# Tuning a minibinder against antibiotic biosynthesis monooxygenase

The target, antibiotic biosynthesis monooxygenase: MIAVLFEAKAAPAHQARYLQLAAELKPLLANIDGFIDIERFQSLTTDGKILSLSWWRDEEAVRRWKQNVFHQAAQAEGRESIFSFYRIRVAQLVREYSSETGGHADV

The starting 80-residue minibinder: MIEILKFIFKRGAKEAKTDKEALELSLLDAKFFFYEHLAPPDESYTPEEVRKAYSNFAGYATKEFKKFIKEYNKENGKNQ

In silico complex, binder last:
């Protein structure tokens, strides 16, 4: 199981709109092959920083999803950035434990 | 993908007073979506390549918006 960690710092004027959009889009993401779940978090210590954590069946599912759109033909658009900073991490789940079901060895 | 973009377009069209404003709001939302979910596919991409891919995506979204807004305005009685 693959975790995708999207970290970004948005200008205050854009953050509320982003979080509202993110909540409204969540049901539409459920139809993507290999998508499991997503949640967004706000940083307690860094103003304007969010984390988007999504879970995927495997790395092929993540790669296939991104590639389907990344090669779109287009016209140029403006130079303004929504994010002053962003970072993406892709990680393999090694072990899991929860207060409801306890731990599971990762196979 | 097109279903997610159509949701974004409808959201912009409901909020905006004009087609121009609806497109501007839709492209802002599409940019959020692009960077969170689509870019980059892997670590081999430079920041410049990601920006170019967004420009391509924004052009695609604009083209689809123009199709969407004509039908939306027809169904909702708007004349823009």
């Amino acid at each position: 199981m693959i975790a995708v960690l999207f970290e970004a710092k948005a200008a205050p004027a854009h953050q509320a709109r982003y979080l509202q959009l993110a909540a409204e889009l969540k049901p539409l993401l459920a139809n993507i092959d290999g998508f499991i779940d997503i949640e967004r978090f706000q940083s307690l210590t860094t103003d304007g920083k969010i984390l988007s954590l999504s879970w995927w069946r495997d790395e092929e599912a993540v790669r296939r999803w991104k590639q389907n759109v990344f090669h779109q033909a287009a016209q140029a658009e403006g130079r303004e950035s929504i994010f002053s900073f962003y970072r993406i991490r892709v990680a393999q789940l090694v072990r899991e434990y929860s207060s409801e079901t306890g731990g599971h060895a990762d196979v | 993908m097109i279903e997610i973009l159509k949701f974004i377009f409808k959201r912009g069209a409901k909020e905006a007073k004009t087609d121009k404003e609806a497109l501007e709001l839709s492209l802002l939302d599409a940019k959020f979506f692009f960077y969170e979910h689509l870019a980059p596919p892997d670590e081999s991409y430079t920041p410049e390549e990601v920006r170019k891919a967004y420009s391509n995506f924004a052009g695609y979204a604009t083209k689809e918006f123009k199709k969407f807004i004509k039908e939306y305005n027809k169904e909702n009685g708007k004349n823009q």

The site spans target helices, strands and loops. The binder's first helix lies against target Leu21, Glu24, Leu25 and Leu28, while its second reaches Phe6, Tyr18, Arg40 and Trp65. A binder loop and the third helix meet the region around target Lys66 and Phe70.

Every structure and outcome here is a model's prediction, untested by experiment. Each variant mutates the working design, the best binder so far, and is compared with it.

## 1. Tyrosine 54 to histidine

Can I order this mutation without worrying about losing binding?

Result: Yes, predicted binding holds steady. In the third helix, binder Tyr54 has no stable target contact, whereas histidine packs against and hydrogen-bonds to target Tyr86. Binder His37 meanwhile loses its hydrogen bond to target Arg40, so gains and losses may cancel. Tyrosine stays.

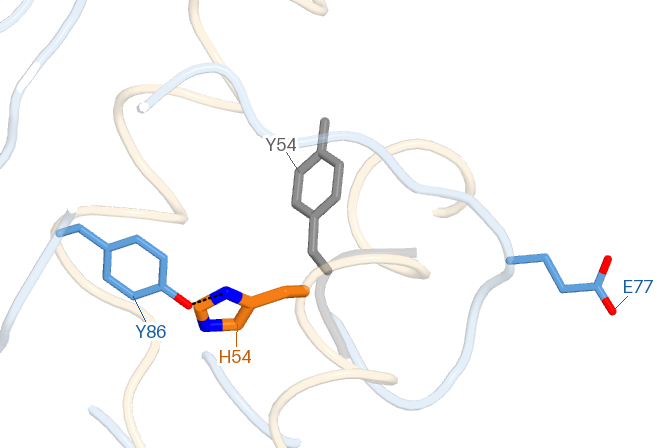
Tyrosine 54 to histidine near target Glu77 and Tyr86, with the old side chain gray, the new one orange and target residues blue. These views use one predicted model apiece and draw its polar contacts as dashes; the discussion ignores those that don't recur across predictions.

## 2. Alanine 53 to glutamate

Is this third-helix mutation worth making?

Result: Probably, yes: a large gain in binding is predicted. Binder Ala53 packs against target Phe70, which glutamate only grazes, and binder Tyr45 loses its contact with that ring too. The contacts don't explain the gain. This becomes the working design.

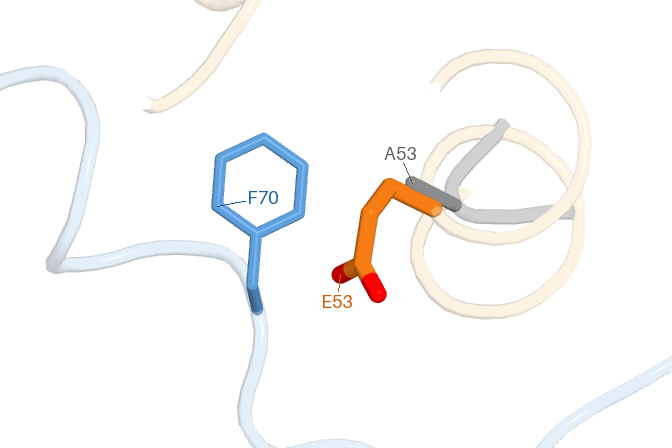
Alanine 53 to glutamate beside target Phe70.

## 3. Lysine 31 to serine, proline 41 to aspartate

Does this pair hold the target more firmly than the working design does?

Result: Yes, more firmly in the model. In the second helix, binder Ser31 gives up lysine's hydrogen bond to the target Glu80 backbone but still touches Ile82. In the loop, binder Pro41 only brushes target Lys66, while aspartate forms a salt bridge with it and packs against Ile88 and Val90. That charge pairing plausibly helps, though neither mutation is tested alone. Both carry forward.

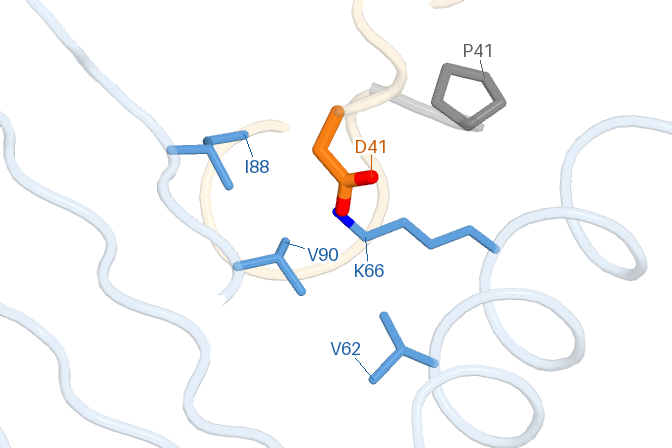
Proline 41 to aspartate near target Lys66, Ile88 and Val90, with the old binder laid onto the new pose.

## 4. Proline 40 to methionine

True or false: this loop mutation changes binding very little.

Result: False; predicted binding deteriorates sharply. Binder Pro40 hardly reaches target Ile88, while methionine packs against target Trp56, Val62 and Trp65. Elsewhere, binder Ile4 loses target Leu28, and binder His37 loses its hydrogen bond to target Arg40. The longer side chain, or the loss of proline's rigidity, may unsettle the fit. Proline stays.

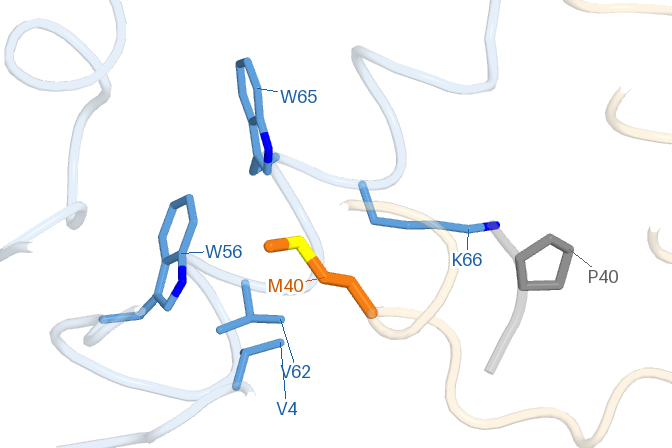
Proline 40 to methionine near target Trp56, Val62 and Trp65, with the old binder laid onto the new pose.

## 5. Isoleucine 8 to phenylalanine, glutamate 36 to aspartate

Before these go on the order sheet, do they hurt binding?

Result: Yes, predicted binding suffers badly. In the first helix, binder Phe8 packs against target Leu21 and Leu25, where isoleucine only skims Leu21. In the second, binder Asp36 keeps glutamate's hydrogen bonds to target Tyr18 and Ser52 and its salt bridge with Arg40, but no longer packs against Ser52. The shorter acid may strain this network, or the ring may crowd its neighbors. Neither is kept.

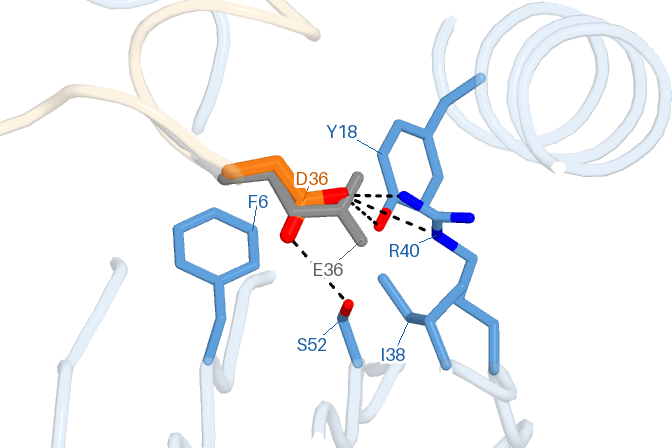
Glutamate 36 to aspartate among target Phe6, Tyr18, Arg40 and Ser52.

## 6. Phenylalanine 32 to tyrosine, arginine 51 to glutamate

Can I order these two without risking binding?

Result: Yes, binding is expected to improve. Binder Phe32, in the second helix, nestles among target His14, Arg17, Tyr18, Leu21, Ile82 and Phe83. Tyrosine keeps that packing and adds a hydrogen bond to His14. The hydroxyl is an appealing explanation, but binder position 51, in the third helix and without lasting target contact either way, could contribute through its charge reversal. Both join the working design.

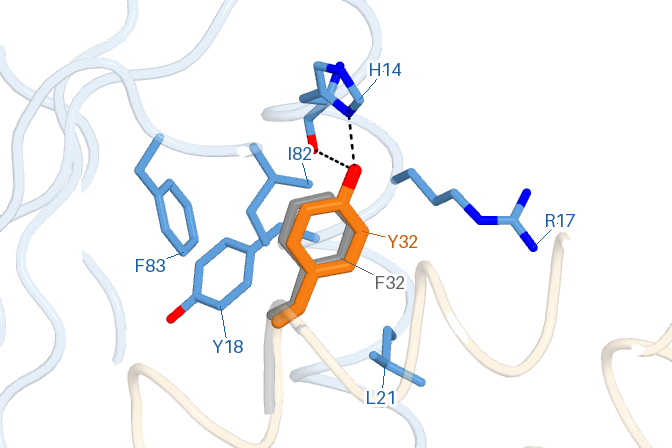
Phenylalanine 32 to tyrosine among target His14, Arg17, Tyr18, Leu21, Ile82 and Phe83.

## 7. Tyrosine 35 to histidine

Is this second-helix swap worth it?

Result: Probably not; binding is predicted to fall. Binder Tyr35 packs against target Phe6, Ile82, Phe83 and Tyr86. Histidine retains the aromatic partners but trades Ile82 for Ser81. Its smaller, more polar ring probably suits this hydrophobic patch less well. Tyrosine stays.

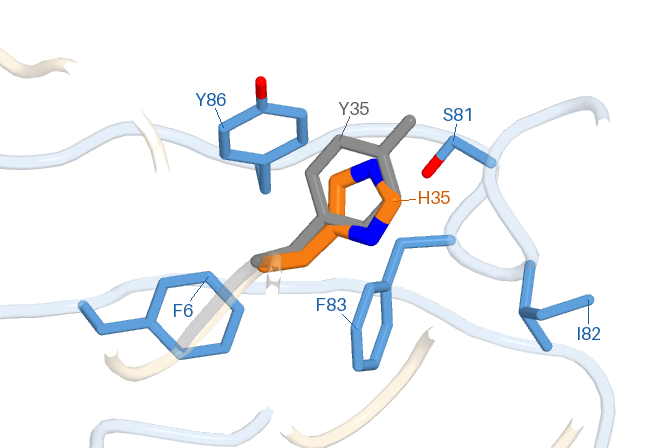
Tyrosine 35 to histidine near target Phe6, Ser81, Ile82, Phe83 and Tyr86.

## 8. Tyrosine 54 to histidine

On the current working design, does this mutation tighten the grip?

Result: No, the modelled grip is about as firm. Binder Tyr54 now rests against target Arg79, which histidine scarcely reaches. With the two rings comparable in both backgrounds, neither one's contact seems decisive. Tyrosine remains.

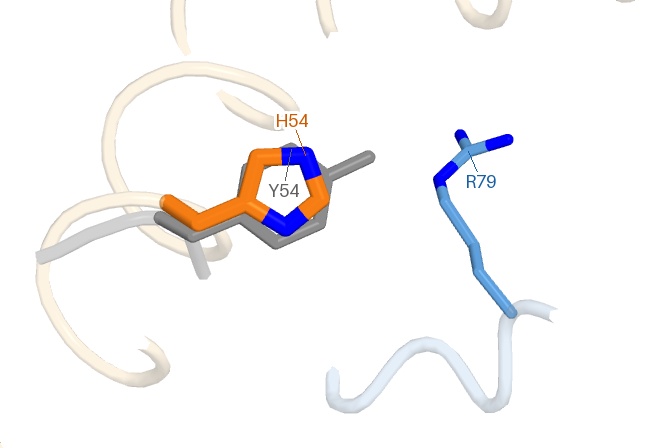
Tyrosine 54 to histidine beside target Arg79.

## 9. Phenylalanine 7 to valine, alanine 39 to glutamate

True or false: this pair makes little difference to binding.

Result: False; predicted binding drops steeply, and the model finds no reliable placement for the binder. In the working design, binder Phe7 in the first helix covers target Glu24, Leu25 and Leu28, and the backbone of binder Ala39 in the loop hydrogen-bonds to target Lys66. Valine may leave the leucines uncovered, or glutamate may disrupt the loop. Both are dropped.

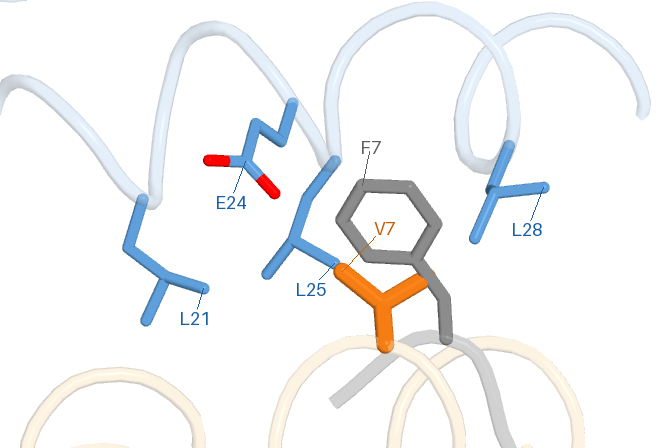
Phenylalanine 7 to valine near target Leu21, Glu24, Leu25 and Leu28.

## 10. Tyrosine 35 to histidine, serine 55 to alanine

Before I order this combination, does it hurt binding?

Result: Yes, binding suffers in the prediction. Binder His35 again loses target Ile82. In the third helix, binder Ala55 packs against target Gln75, where serine only grazes Gln75, Ala76 and Glu77. Histidine alone gives a similar decline, so alanine offers no evident rescue. Neither carries forward.

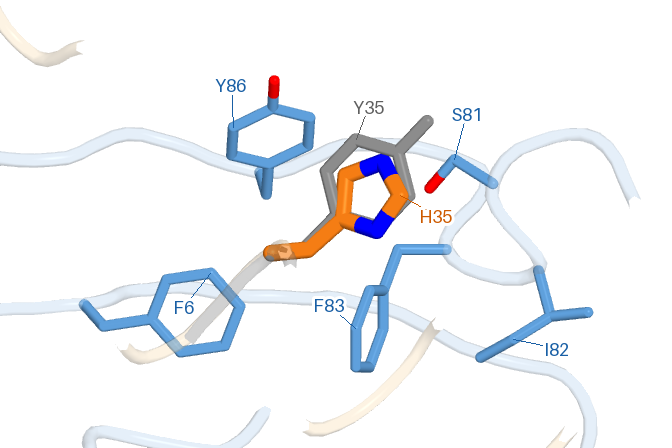
Tyrosine 35 to histidine near target Phe6, Ile82, Phe83 and Tyr86.

## 11. Phenylalanine 7 to alanine, tyrosine 35 to histidine

Can I order this pair and expect to keep binding?

Result: No, a large loss is predicted. Binder Ala7 loses target Glu24 and barely reaches Leu25 and Leu28, while binder His35 loses target Phe6 and Ile82. The fall exceeds that of histidine alone, suggesting that the bulk of Phe7 matters. The working design stands.

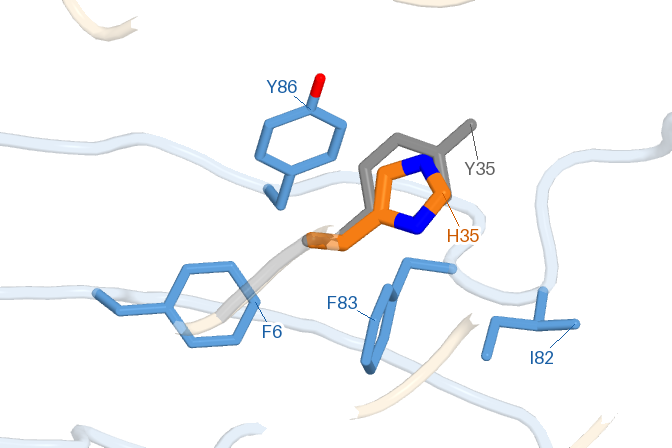
Tyrosine 35 to histidine, with target Phe6, Ile82, Phe83 and Tyr86.

## 12. Phenylalanine 33 to tyrosine, alanine 39 to leucine

Are these two worth adding?

Result: Probably not; weaker binding is expected. Either ring at binder position 33, in the second helix, packs against target Trp65. Binder Leu39 keeps the backbone bond to target Lys66 and adds packing on Tyr86 and Ile88. However, binder His37 loses its hydrogen bonds to target Arg40 and Trp65, perhaps displaced by one of the larger side chains. Neither is kept.

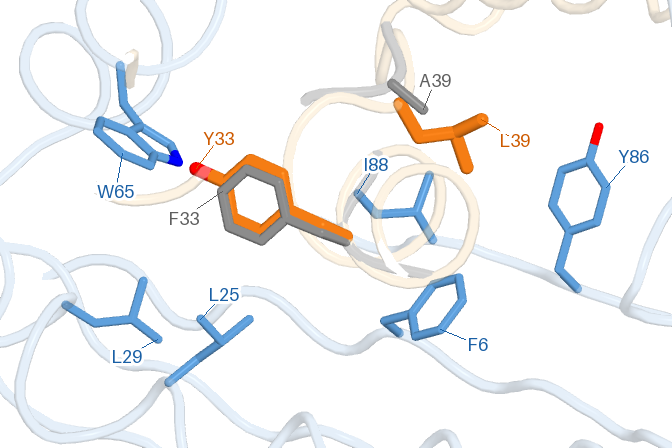
Alanine 39 to leucine and phenylalanine 33 to tyrosine near target Trp65, Tyr86 and Ile88.

## 13. Phenylalanine 65 to tyrosine

Does this mutation leave the target more firmly bound?

Result: No, about as firmly, the model predicts. Binder position 65, in the third helix, has no consistent target contact with either ring, so the hydroxyl presumably has little to offer. Phenylalanine stays.

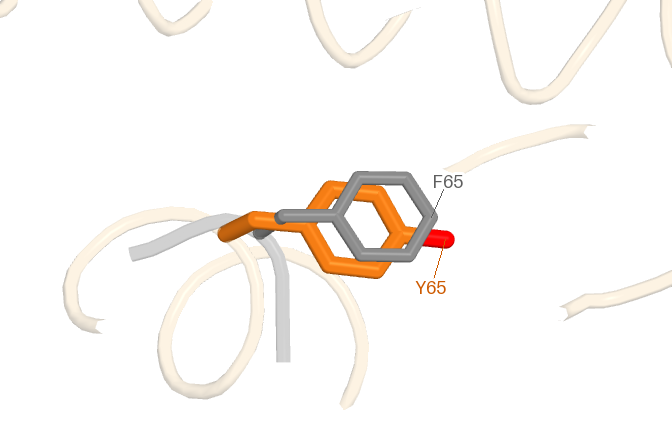
Phenylalanine 65 to tyrosine, with no target residue close enough to draw.

## 14. Alanine 39 to leucine, tyrosine 72 to asparagine

True or false: these mutations leave binding much as it is.

Result: False; computed binding weakens. Binder Leu39 again adds target Tyr86 and Ile88, while binder Phe57 loses target Phe70. Binder position 72, in the third helix, has no stable target contact before or after. Leucine is the common suspect here and in variant 12, though it is never tested alone. Both mutations are discarded.

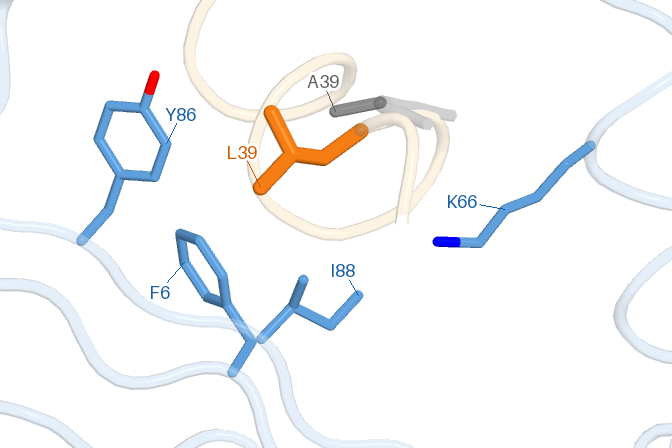
Alanine 39 to leucine near target Phe6, Lys66, Tyr86 and Ile88.

## 15. Methionine 1 to asparagine, glutamate 36 to leucine

Would putting these on the order sheet cost any binding?

Result: Yes, predicted binding suffers severely, and no trustworthy arrangement of the complex emerges. Binder Met1, at the chain's start, packs against target Asn68 and Phe70 in the working design. Leucine cannot supply binder Glu36's bonds to target Tyr18, Ser52 and Arg40, which seems the likelier cause, though asparagine may share the blame. Neither is kept.

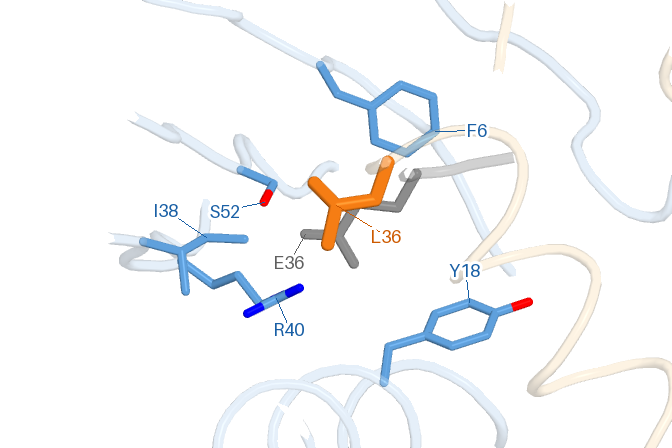
Glutamate 36 to leucine among target Phe6, Tyr18, Arg40 and Ser52.

## 16. Glutamate 3 to isoleucine

Can I order this one without fear of losing binding?

Result: Yes, binding is expected to hold steady. Binder Glu3, in the first helix, only brushes target Leu28, and isoleucine makes no lasting target contact. The position appears peripheral, and glutamate stays.

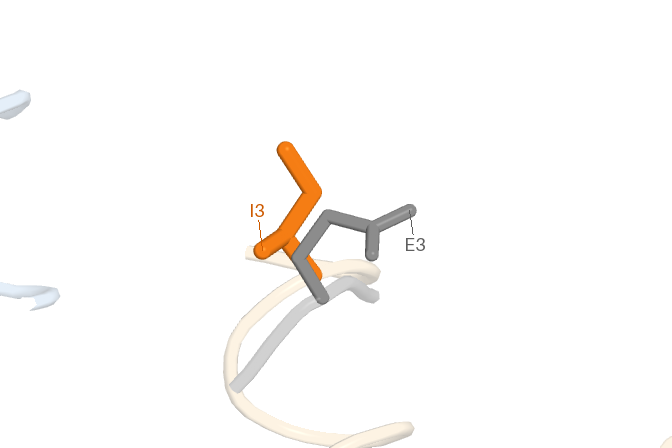
Glutamate 3 to isoleucine, with no target residue near enough to draw.

## The final design

Variant 6 is the overall best, predicted to bind far better than the start, with a confidently modelled interface. It carries Ser31, Tyr32, Asp41, Glu51 and Glu53.

Its sequence: MIEILKFIFKRGAKEAKTDKEALELSLLDASYFFYEHLAPDDESYTPEEVEKEYSNFAGYATKEFKKFIKEYNKENGKNQ

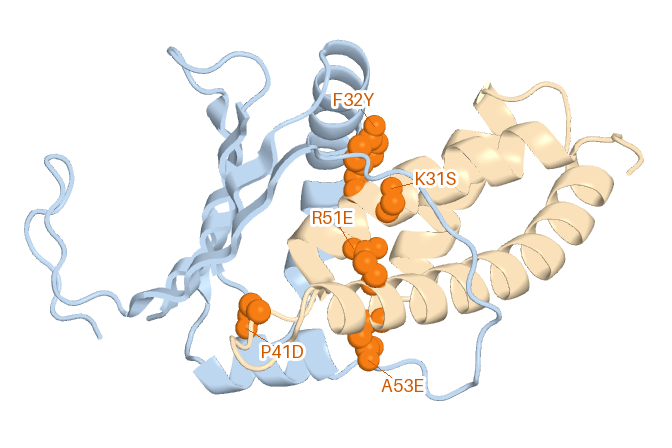
The final complex, with the target pale blue, the binder pale orange and side chains that differ from the start as orange spheres.

## What this target wants

The predictions favor aromatic bulk around a polar anchor. Binder Phe7 covers target Leu25 and Leu28, binder Tyr35 fills the patch around target Phe6, Ile82 and Phe83, and binder Tyr32 adds a bond to target His14. The apparent anchor is binder Glu36, bonded to target Tyr18, Ser52 and Arg40, with binder His37 alongside.

They also favor designs with binder Asp41 facing target Lys66, and with binder Glu53, whose large predicted benefit remains unexplained. Binder positions 3, 54 and 65 tolerate the swaps tried.

The predictions argue against histidine at binder position 35 and methionine at 40. On evidence from paired mutations, they also discourage shrinking Phe7, replacing Glu36 or enlarging Ala39. Extra hydrophobic contact in the binder's loop does not, by itself, bring better predicted binding.